Target, the nitrogen regulatory protein GlnK2 from Halobacteria: MSDADLPNDGGIKLVMAIIRPDKLADVKTALAEVGAPSLTVTNVSGRGSQPAKKSQWRGEEYTVDLHQKVKVECVVADTPAEDVADAIADAAHTGEKGDGKIFILPVENAIQVRTGKTGRDAV

Starting binder, a 124-residue nanobody (VHH): QVQLQESGGGLVQAGGSLRLSCAASGRTSSIRHMGWFRQAPGKEREFVAAINRSSGATYDADSVKGRFAISRDNAKNTVYLQMNSLKPEDTAVYYCAAKDAIGAPRYPEFYDYWGQGTQVTVSS

Backbone model:
């Protein structure tokens, strides 16, 4: 069996999504349904096409152009990364600026800390 | 380019069943999702169901979950919508659609190819 016949061409992928915080629950459900329930979540701030907000402190106006988002990371081997991306996009979409982005990155290697397994077996 | 042809619409009594078919032709190898949308007179187009052609993963609107089932026959480049327990509110023109891209399958703005539609009428 060639690597091309395996999910993700026999490799490992990281699906990294920047999404609206209020979409996290829907994304978690969608990931479970697609068979990739494992995830890591990080609170982040980002700047994109979303309008800057103006704020005041001690009577001075300033611009806030970083917006709170959530980063969701899924490392997959047996689940096609593109199917994970479909699920996240479907769950996170509103149609407005600030919906975020999804990136699919190659993962060169994985090491399971407990066992020392490497590669696809460690995922 | 891709062309989509729906069939199987018609008139049916409430509680009845229909099966819609959508055959894709042309450059179909790039199609990632195929799905069904419907539009009743005076209403916005509504998502019904979609399927990933490769994985078979399905997406259903809440309003039809448990009553409608989408399926595929990749050898024929065809998807089916089995509609059971039909209600008068299911009356609409049903459109087949297809998209090439990764992305959200329940949102019509991401679909590149559309059929002409087939009428489904459910009488009380």
């Amino acid at each position: 069996m060639s690597d091309a016949d395996l999910p993700n061409d026999g490799g490992i992928k990281l699906v990294m999504a920047i999404i609206r915080p209020d979409k996290l629950a829907d994304v978690k459900t969608a990931l479970a349904e697609v068979g990739a329930p494992s995830l890591t979540v990080t609170n982040v701030s980002g700047r994109g096409s979303q309008p800057a907000k103006k704020s005041q402190w001690r009577g001075e106006e300033y611009t806030v152009d970083l917006h709170q988002k959530v980063k969701v990371e899924c490392v997959v081997a047996d689940t096609p990364a593109e199917d994970v991306a479909d699920a996240i996009a479907d769950a996170a979409h509103t149609g407005e600026k600030g919906d975020g982005k999804i990136f699919i990155l190659p993962v060169e290697n994985a090491i399971q800390v407990r066992t020392g397994k490497t590669g696809r077996d460690a995922v | 380019q891709v062309q989509l042809q729906e069939s199987g619409g018609g008139l049916v009594q409430a509680g009845g069943s229909l099966r819609l078919s959508c055959a894709a032709s042309g450059r179909t190898s790039s199609i990632r999702h195929m799905g069904w949308f419907r539009q009743a007179p005076g209403k916005e187009r509504e998502f019904v169901a979609a399927i990933n052609r490769s994985s078979g993963a399905t997406y259903d609107a809440d309003s039809v979950k448990g009553r409608f089932a989408i399926s595929r026959d990749n050898a024929k480049n065809t998807v089916y919508l089995q509609m059971n327990s039909l209600k008068p509110e299911d009356t609409a023109v049903y459109y087949c659609a297809a998209k090439d891209a990764i992305g959200a399958p329940r949102y019509p703005e991401f679909y590149d190819y559309w059929g002409q539609g087939t009428q489904v009428t459910v009488s009380s």

The site is an acidic helix of the target, which presents E82, D83, D86 and D90 alongside the small side chains of A85 and A89, with H93 in the loop beyond. Residues are numbered sequentially along each chain, without an antibody numbering scheme. All structures and binding outcomes here are predictions, with no measured affinities behind them.

In the starting binder, R32 of CDR1 forms salt bridges with target E82, D83 and D86, and its neighbour H33 hydrogen-bonds to D86. N52 of CDR2 hydrogen-bonds to target D83. CDR3 follows the helix from I102, against target E82 and A85, to E109 and F110, against target H93.

## Step 1: A104->R

The predicted effect of A104->R, in CDR3, is strongly negative. The alanine rests against target A89 and D90, whereas the arginine variant cannot be placed reliably on the target. Arginine could in principle pair with D90, but there is probably too little room for it. The starting design is kept.

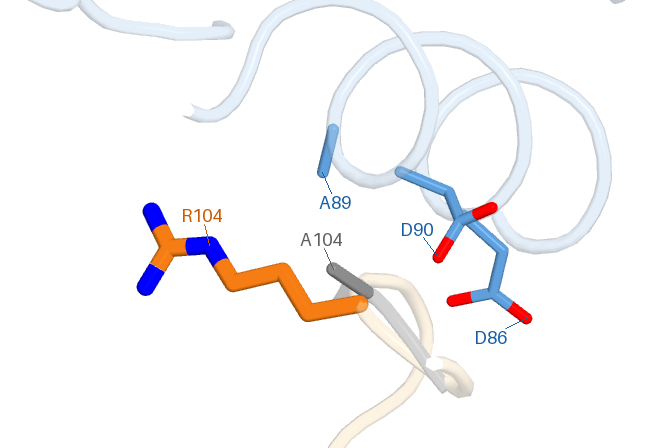
A104->R laid onto the earlier design's pose, with the old side chain in gray, the new one in orange and target D86, A89 and D90 in blue. The close-ups each come from a single predicted structure, whose polar contacts are dashed; the discussion ignores those that don't recur across predictions.

## Step 2: R32->H

R32->H, in CDR1, has a positive predicted effect. The arginine's salt bridges to target E82, D83 and D86 disappear, as does its hydrogen bond to the E82 backbone. Histidine stays against E82 and both packs against and hydrogen-bonds to D86. Elsewhere, binder Y59 gains a hydrogen bond to the backbone of target A87. A compact polar ring may seat the binder better than a long, flexible cation does, even on this acidic surface. H32 is carried forward.

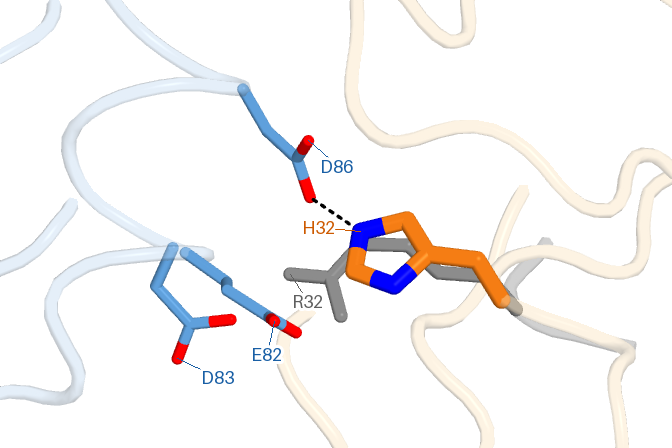
R32->H beside target E82, D83 and D86.

## Step 3: S55->F

For S55->F, in CDR2, the predicted effect is negative and large. In the best design so far, the serine hydrogen-bonds to target D83. Phenylalanine replaces its hydroxyl with a bulky nonpolar ring, a poor partner for a carboxylate, which may be why no dependable binding arrangement emerges. S55 stays.

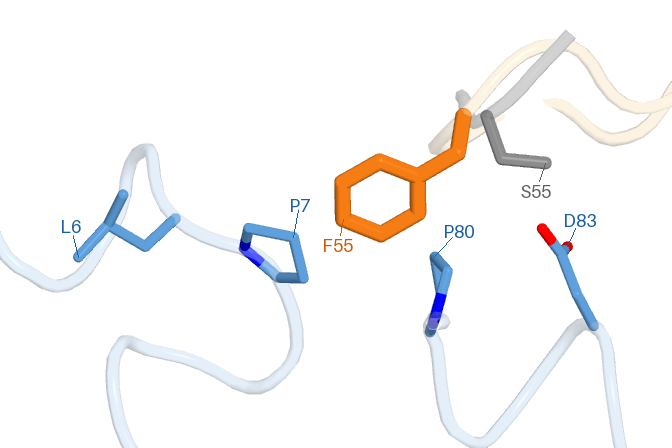
S55->F with target L6, P7, P80 and D83.

## Step 4: G103->N

The CDR3 substitution G103->N has a negative predicted effect. Glycine and asparagine both make a backbone hydrogen bond to target D86, so the contacts do not explain the difference. A side chain may strain the loop where it runs close to the helix. Glycine is retained.

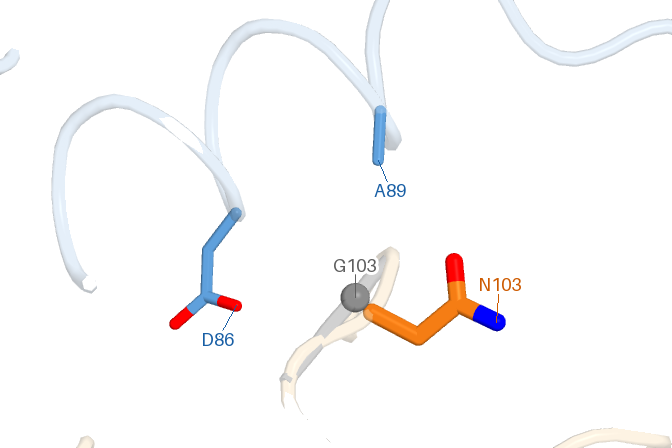
G103->N near target D86 and A89.

## Step 5: S55->I

With S55->I, the predicted effect is strongly negative. Isoleucine's branched hydrocarbon side chain cannot reproduce the serine's hydrogen bond to target D83, and the binder's placement becomes uncertain. The difficulty at this CDR2 position therefore seems to go beyond aromatic rings. The substitution is dropped.

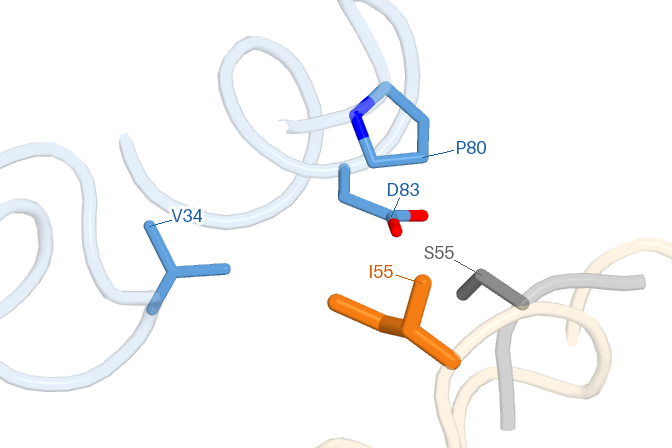
S55->I with target V34, P80 and D83.

## Step 6: Y107->W

Y107->W enlarges an aromatic residue in CDR3, with a large negative predicted effect. Tryptophan preserves the tyrosine's hydrogen bond to the target D90 backbone and its contact with H93, but no longer packs against D90.

The changes spread across the interface. Binder P105 gains contact with target D86, while H32 loses its packing against D86, A104 loses its packing against D90, and Y59 loses its bond to A87. The larger ring appears to shift the binder on the helix. Y107 stays.

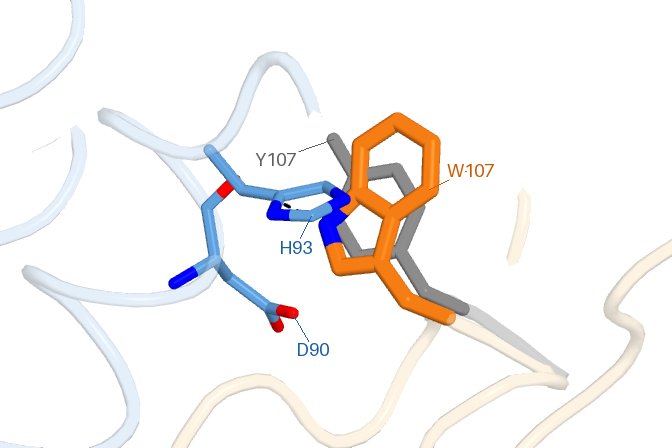
Y107->W next to target D90 and H93.

## Step 7: A57->G

Removing a methyl group from CDR2 through A57->G has a strongly negative predicted effect. The alanine only grazes target D83, yet the glycine variant has no well-defined position on the target. So light a contact hardly accounts for the result, and added loop flexibility is one possible cause. A57 is kept.

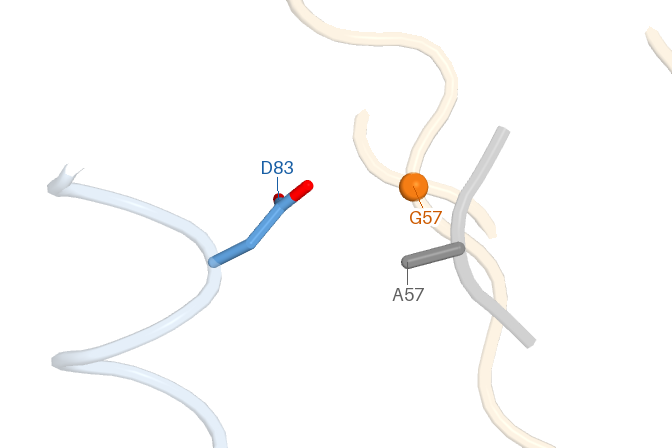
A57->G near target D83.

## Step 8: A104->R

A104->R is now made in the design carrying H32, and its predicted effect is again strongly negative. The alanine still lies against target A89 and D90, and arginine again yields no credible complex. The change in CDR1 does not seem to make room for a long side chain here. Alanine remains.

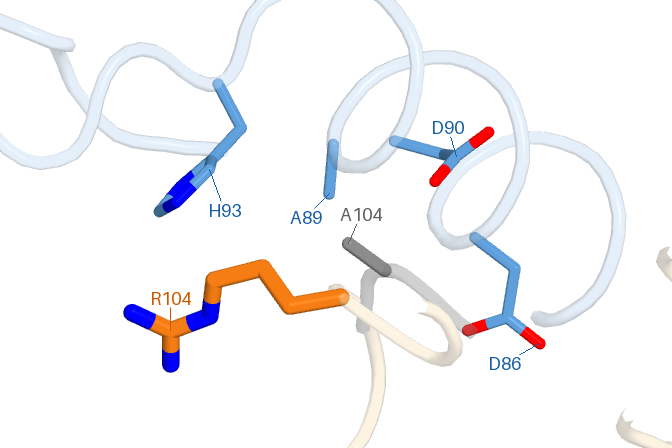
A104->R among target D86, A89, D90 and H93.

## Step 9: Y107->R

The predicted effect of Y107->R is negative by a wide margin. Tyrosine packs against target D90 and H93 and hydrogen-bonds to the D90 backbone, while the arginine variant has no reliable bound position. A positive charge near D90 is apparently no replacement for the fit of the ring. The best design so far is unchanged.

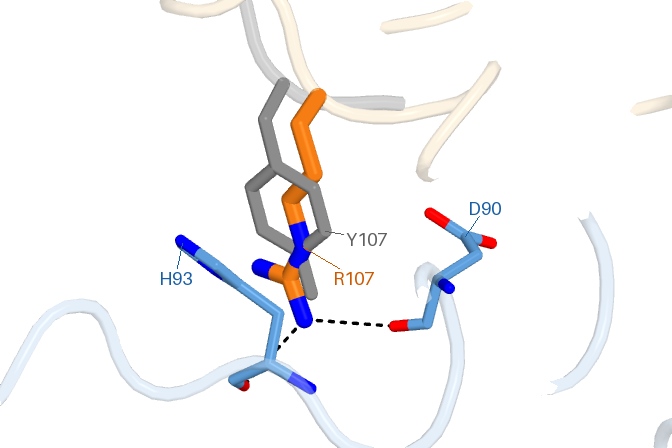
Y107->R with target D90 and H93.

## Step 10: F110->Y

F110->Y adds a hydroxyl to a CDR3 ring, and the predicted effect is strongly negative. Phenylalanine lies against target H93, but with tyrosine the complex is too uncertain for contacts to be assigned. The hydroxyl might crowd its neighbours or be buried without a partner, though the contacts cannot settle this. F110 is retained.

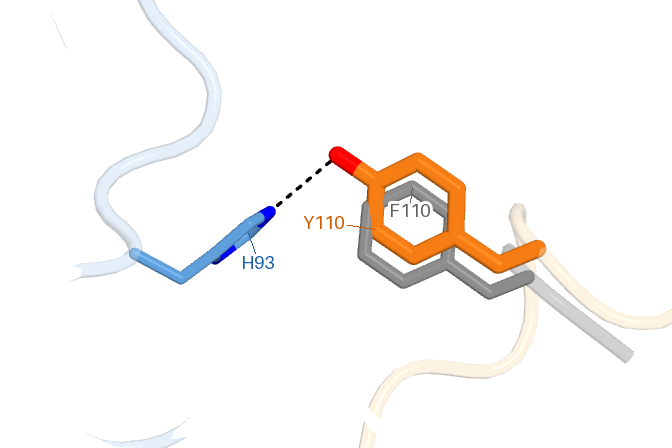
F110->Y beside target H93.

## Step 11: S55->R

S55->R brings a large negative predicted effect. Arginine could in principle exchange the serine's hydrogen bond to target D83 for a salt bridge, but no convincing bound arrangement appears. Since even a complementary charge fares poorly, size probably matters here as well as polarity. Serine stays.

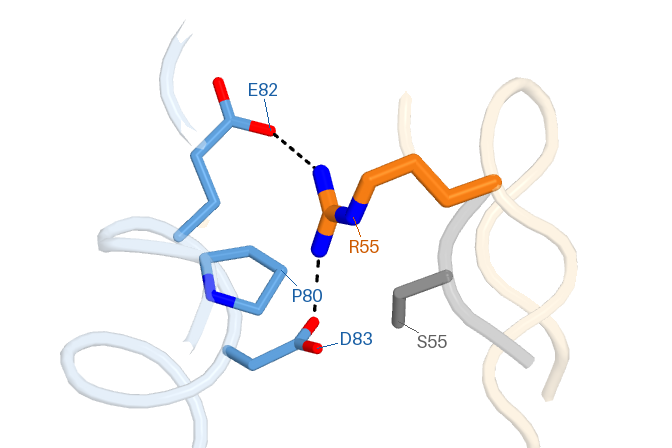
S55->R with target P80, E82 and D83.

## Step 12: Y107->N

For Y107->N, the predicted effect is strongly negative. Asparagine can form hydrogen bonds, but it lacks the reach and broad face with which tyrosine meets target D90 and H93, and the variant cannot be positioned with confidence. Taken with tryptophan and arginine, this suggests that the position depends on tyrosine's particular shape. Y107 is kept.

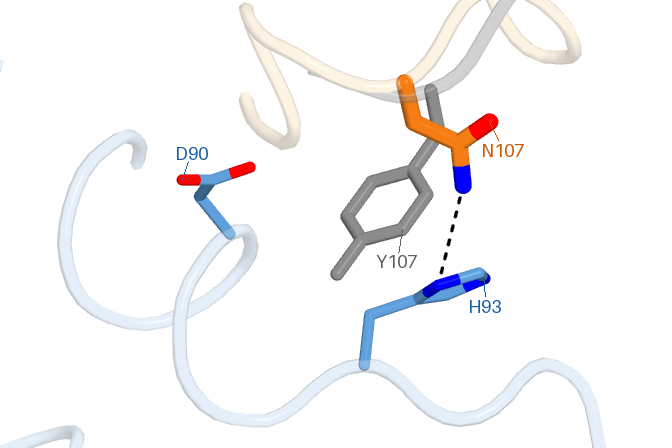
Y107->N near target D90 and H93.

## Step 13: S55->M

Placing methionine in CDR2 through S55->M has a strongly negative predicted effect. The hydroxyl available to target D83 is gone, and no trustworthy placement is found. Methionine is flexible and unbranched, yet it fares like phenylalanine, isoleucine and arginine. All are larger than serine and lack its hydroxyl, so these possible causes cannot be separated. S55 remains.

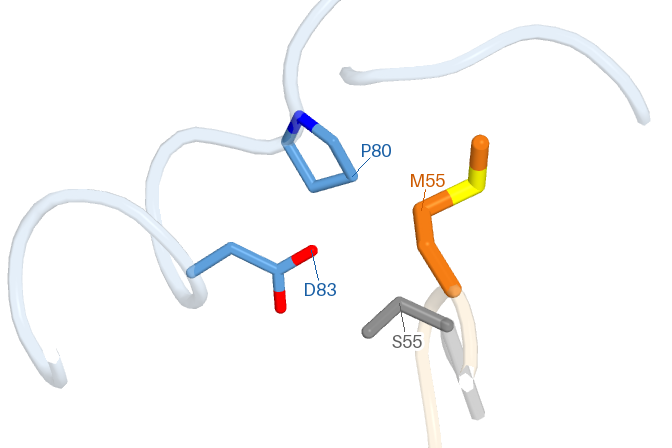
S55->M beside target P80 and D83.

## Step 14: G103->A

The predicted effect of G103->A is large and negative. Glycine's backbone hydrogen bond to target D86 is lost, and alanine makes only glancing contact with D86 and A89. Binder Y59 also loses its bond to the target A87 backbone. The larger asparagine keeps the D86 bond and costs less, so bulk alone is an unlikely explanation, and backbone geometry may matter more. Glycine stays.

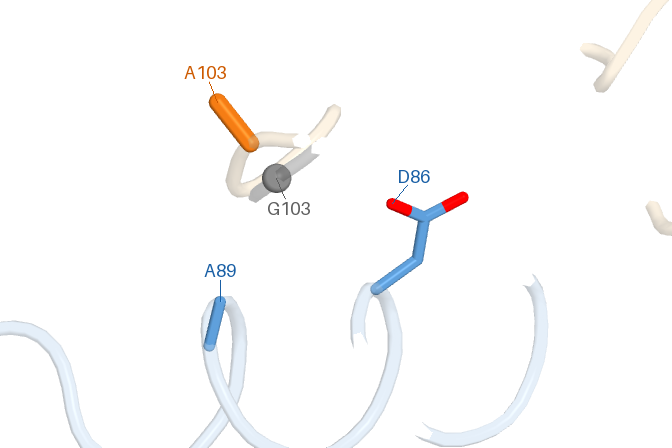
G103->A with target D86 and A89.

## Step 15: H33->G

H33->G removes a CDR1 side chain, with a negative predicted effect. Histidine packs against target D86 and hydrogen-bonds to it, whereas glycine has no persistent contact. Binder K99 gains a salt bridge to D86 and I102 gains packing against A85 and D86, but Y107 loses its bond to the target D90 backbone. The new contacts seem to compensate only in part. H33 is retained.

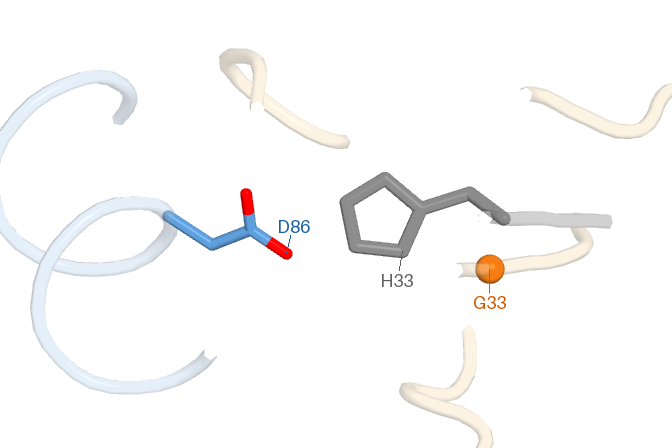
H33->G next to target D86.

## Step 16: N52->R

For N52->R, in CDR2, the predicted effect is positive. The asparagine's hydrogen bond to target D83 gives way to salt bridges with E82 and D83. This position plausibly offers the room and direction that a long cation needs to reach those carboxylates, which lost their arginine partner when binder R32 was replaced. R52 joins H32 in the best design so far.

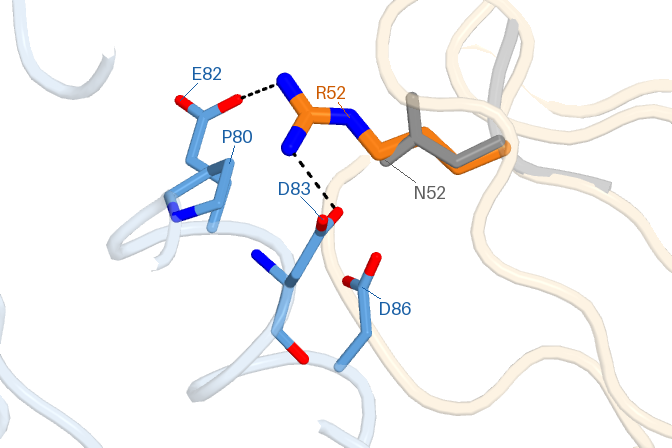
N52->R with target P80, E82, D83 and D86.

## Step 17: R106->Y

R106->Y, in CDR3, has a strongly negative predicted effect. The arginine engages target D90 through a salt bridge, packing and a backbone hydrogen bond. With tyrosine, the binder has no well-supported position on the target. Loss of the charge pairing is a likely cause, although the rigid ring may also fit poorly. R106 is kept.

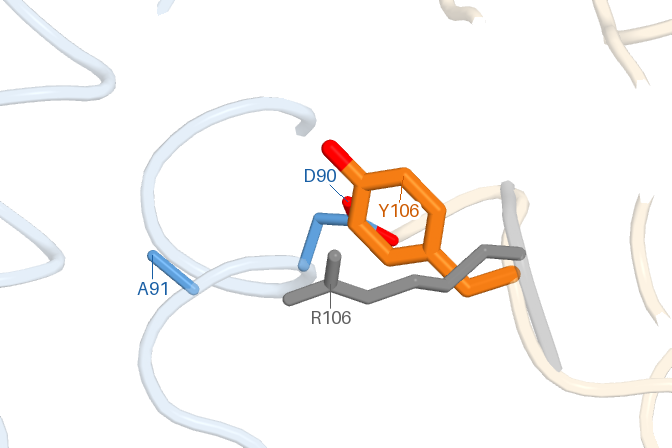
R106->Y laid onto the earlier design's pose, near target D90 and A91.

## The resulting design

The best design overall carries R32->H/N52->R. Relative to the start, the predicted effect is positive, and the interface is modelled with moderate confidence.

Final sequence: QVQLQESGGGLVQAGGSLRLSCAASGRTSSIHHMGWFRQAPGKEREFVAAIRRSSGATYDADSVKGRFAISRDNAKNTVYLQMNSLKPEDTAVYYCAAKDAIGAPRYPEFYDYWGQGTQVTVSS

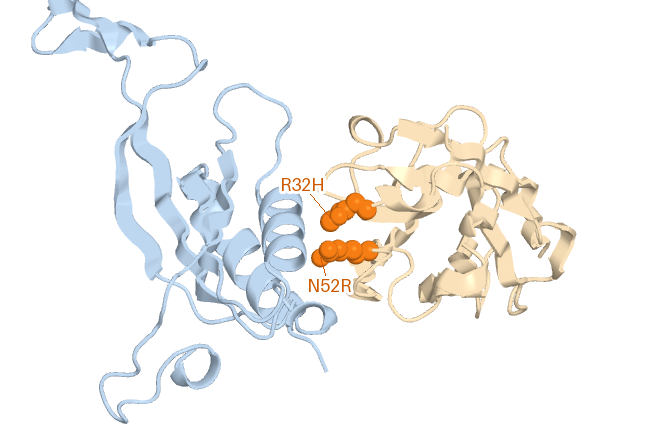
The whole final complex, with the target in pale blue, the binder in pale orange and the side chains changed by R32->H/N52->R as orange spheres.

## What this target wants from a binder

The predictions favor a binder that meets the acidic helix with well-placed positive charges and compact hydrogen-bonding groups. Arginine suits binder position 52, facing target E82 and D83, and position 106, facing D90. Histidines at 32 and 33 engage target D86, a small serine at 55 bonds to D83, and Y59 reaches the backbone of A87.

In CDR3, the predictions favor a close fit. Glycine at 103 bonds through its backbone to target D86, and alanine at 104 lies against A89 and D90. Tyrosine at 107 and phenylalanine at 110 provide aromatic surfaces for target H93. Binder I102 and P105 add packing, although neither they nor Y59 are tested by substitution.

Adding positive charge indiscriminately is disfavored: arginine is predicted to do far worse at 55, 104 and 107, and less well than histidine at 32. The predictions also argue against bulky residues at 55, side chains at 103, glycine at 33 or 57, and tyrosine in place of R106. Even the conservative aromatic exchanges tried at 107 and 110 carry a large predicted cost.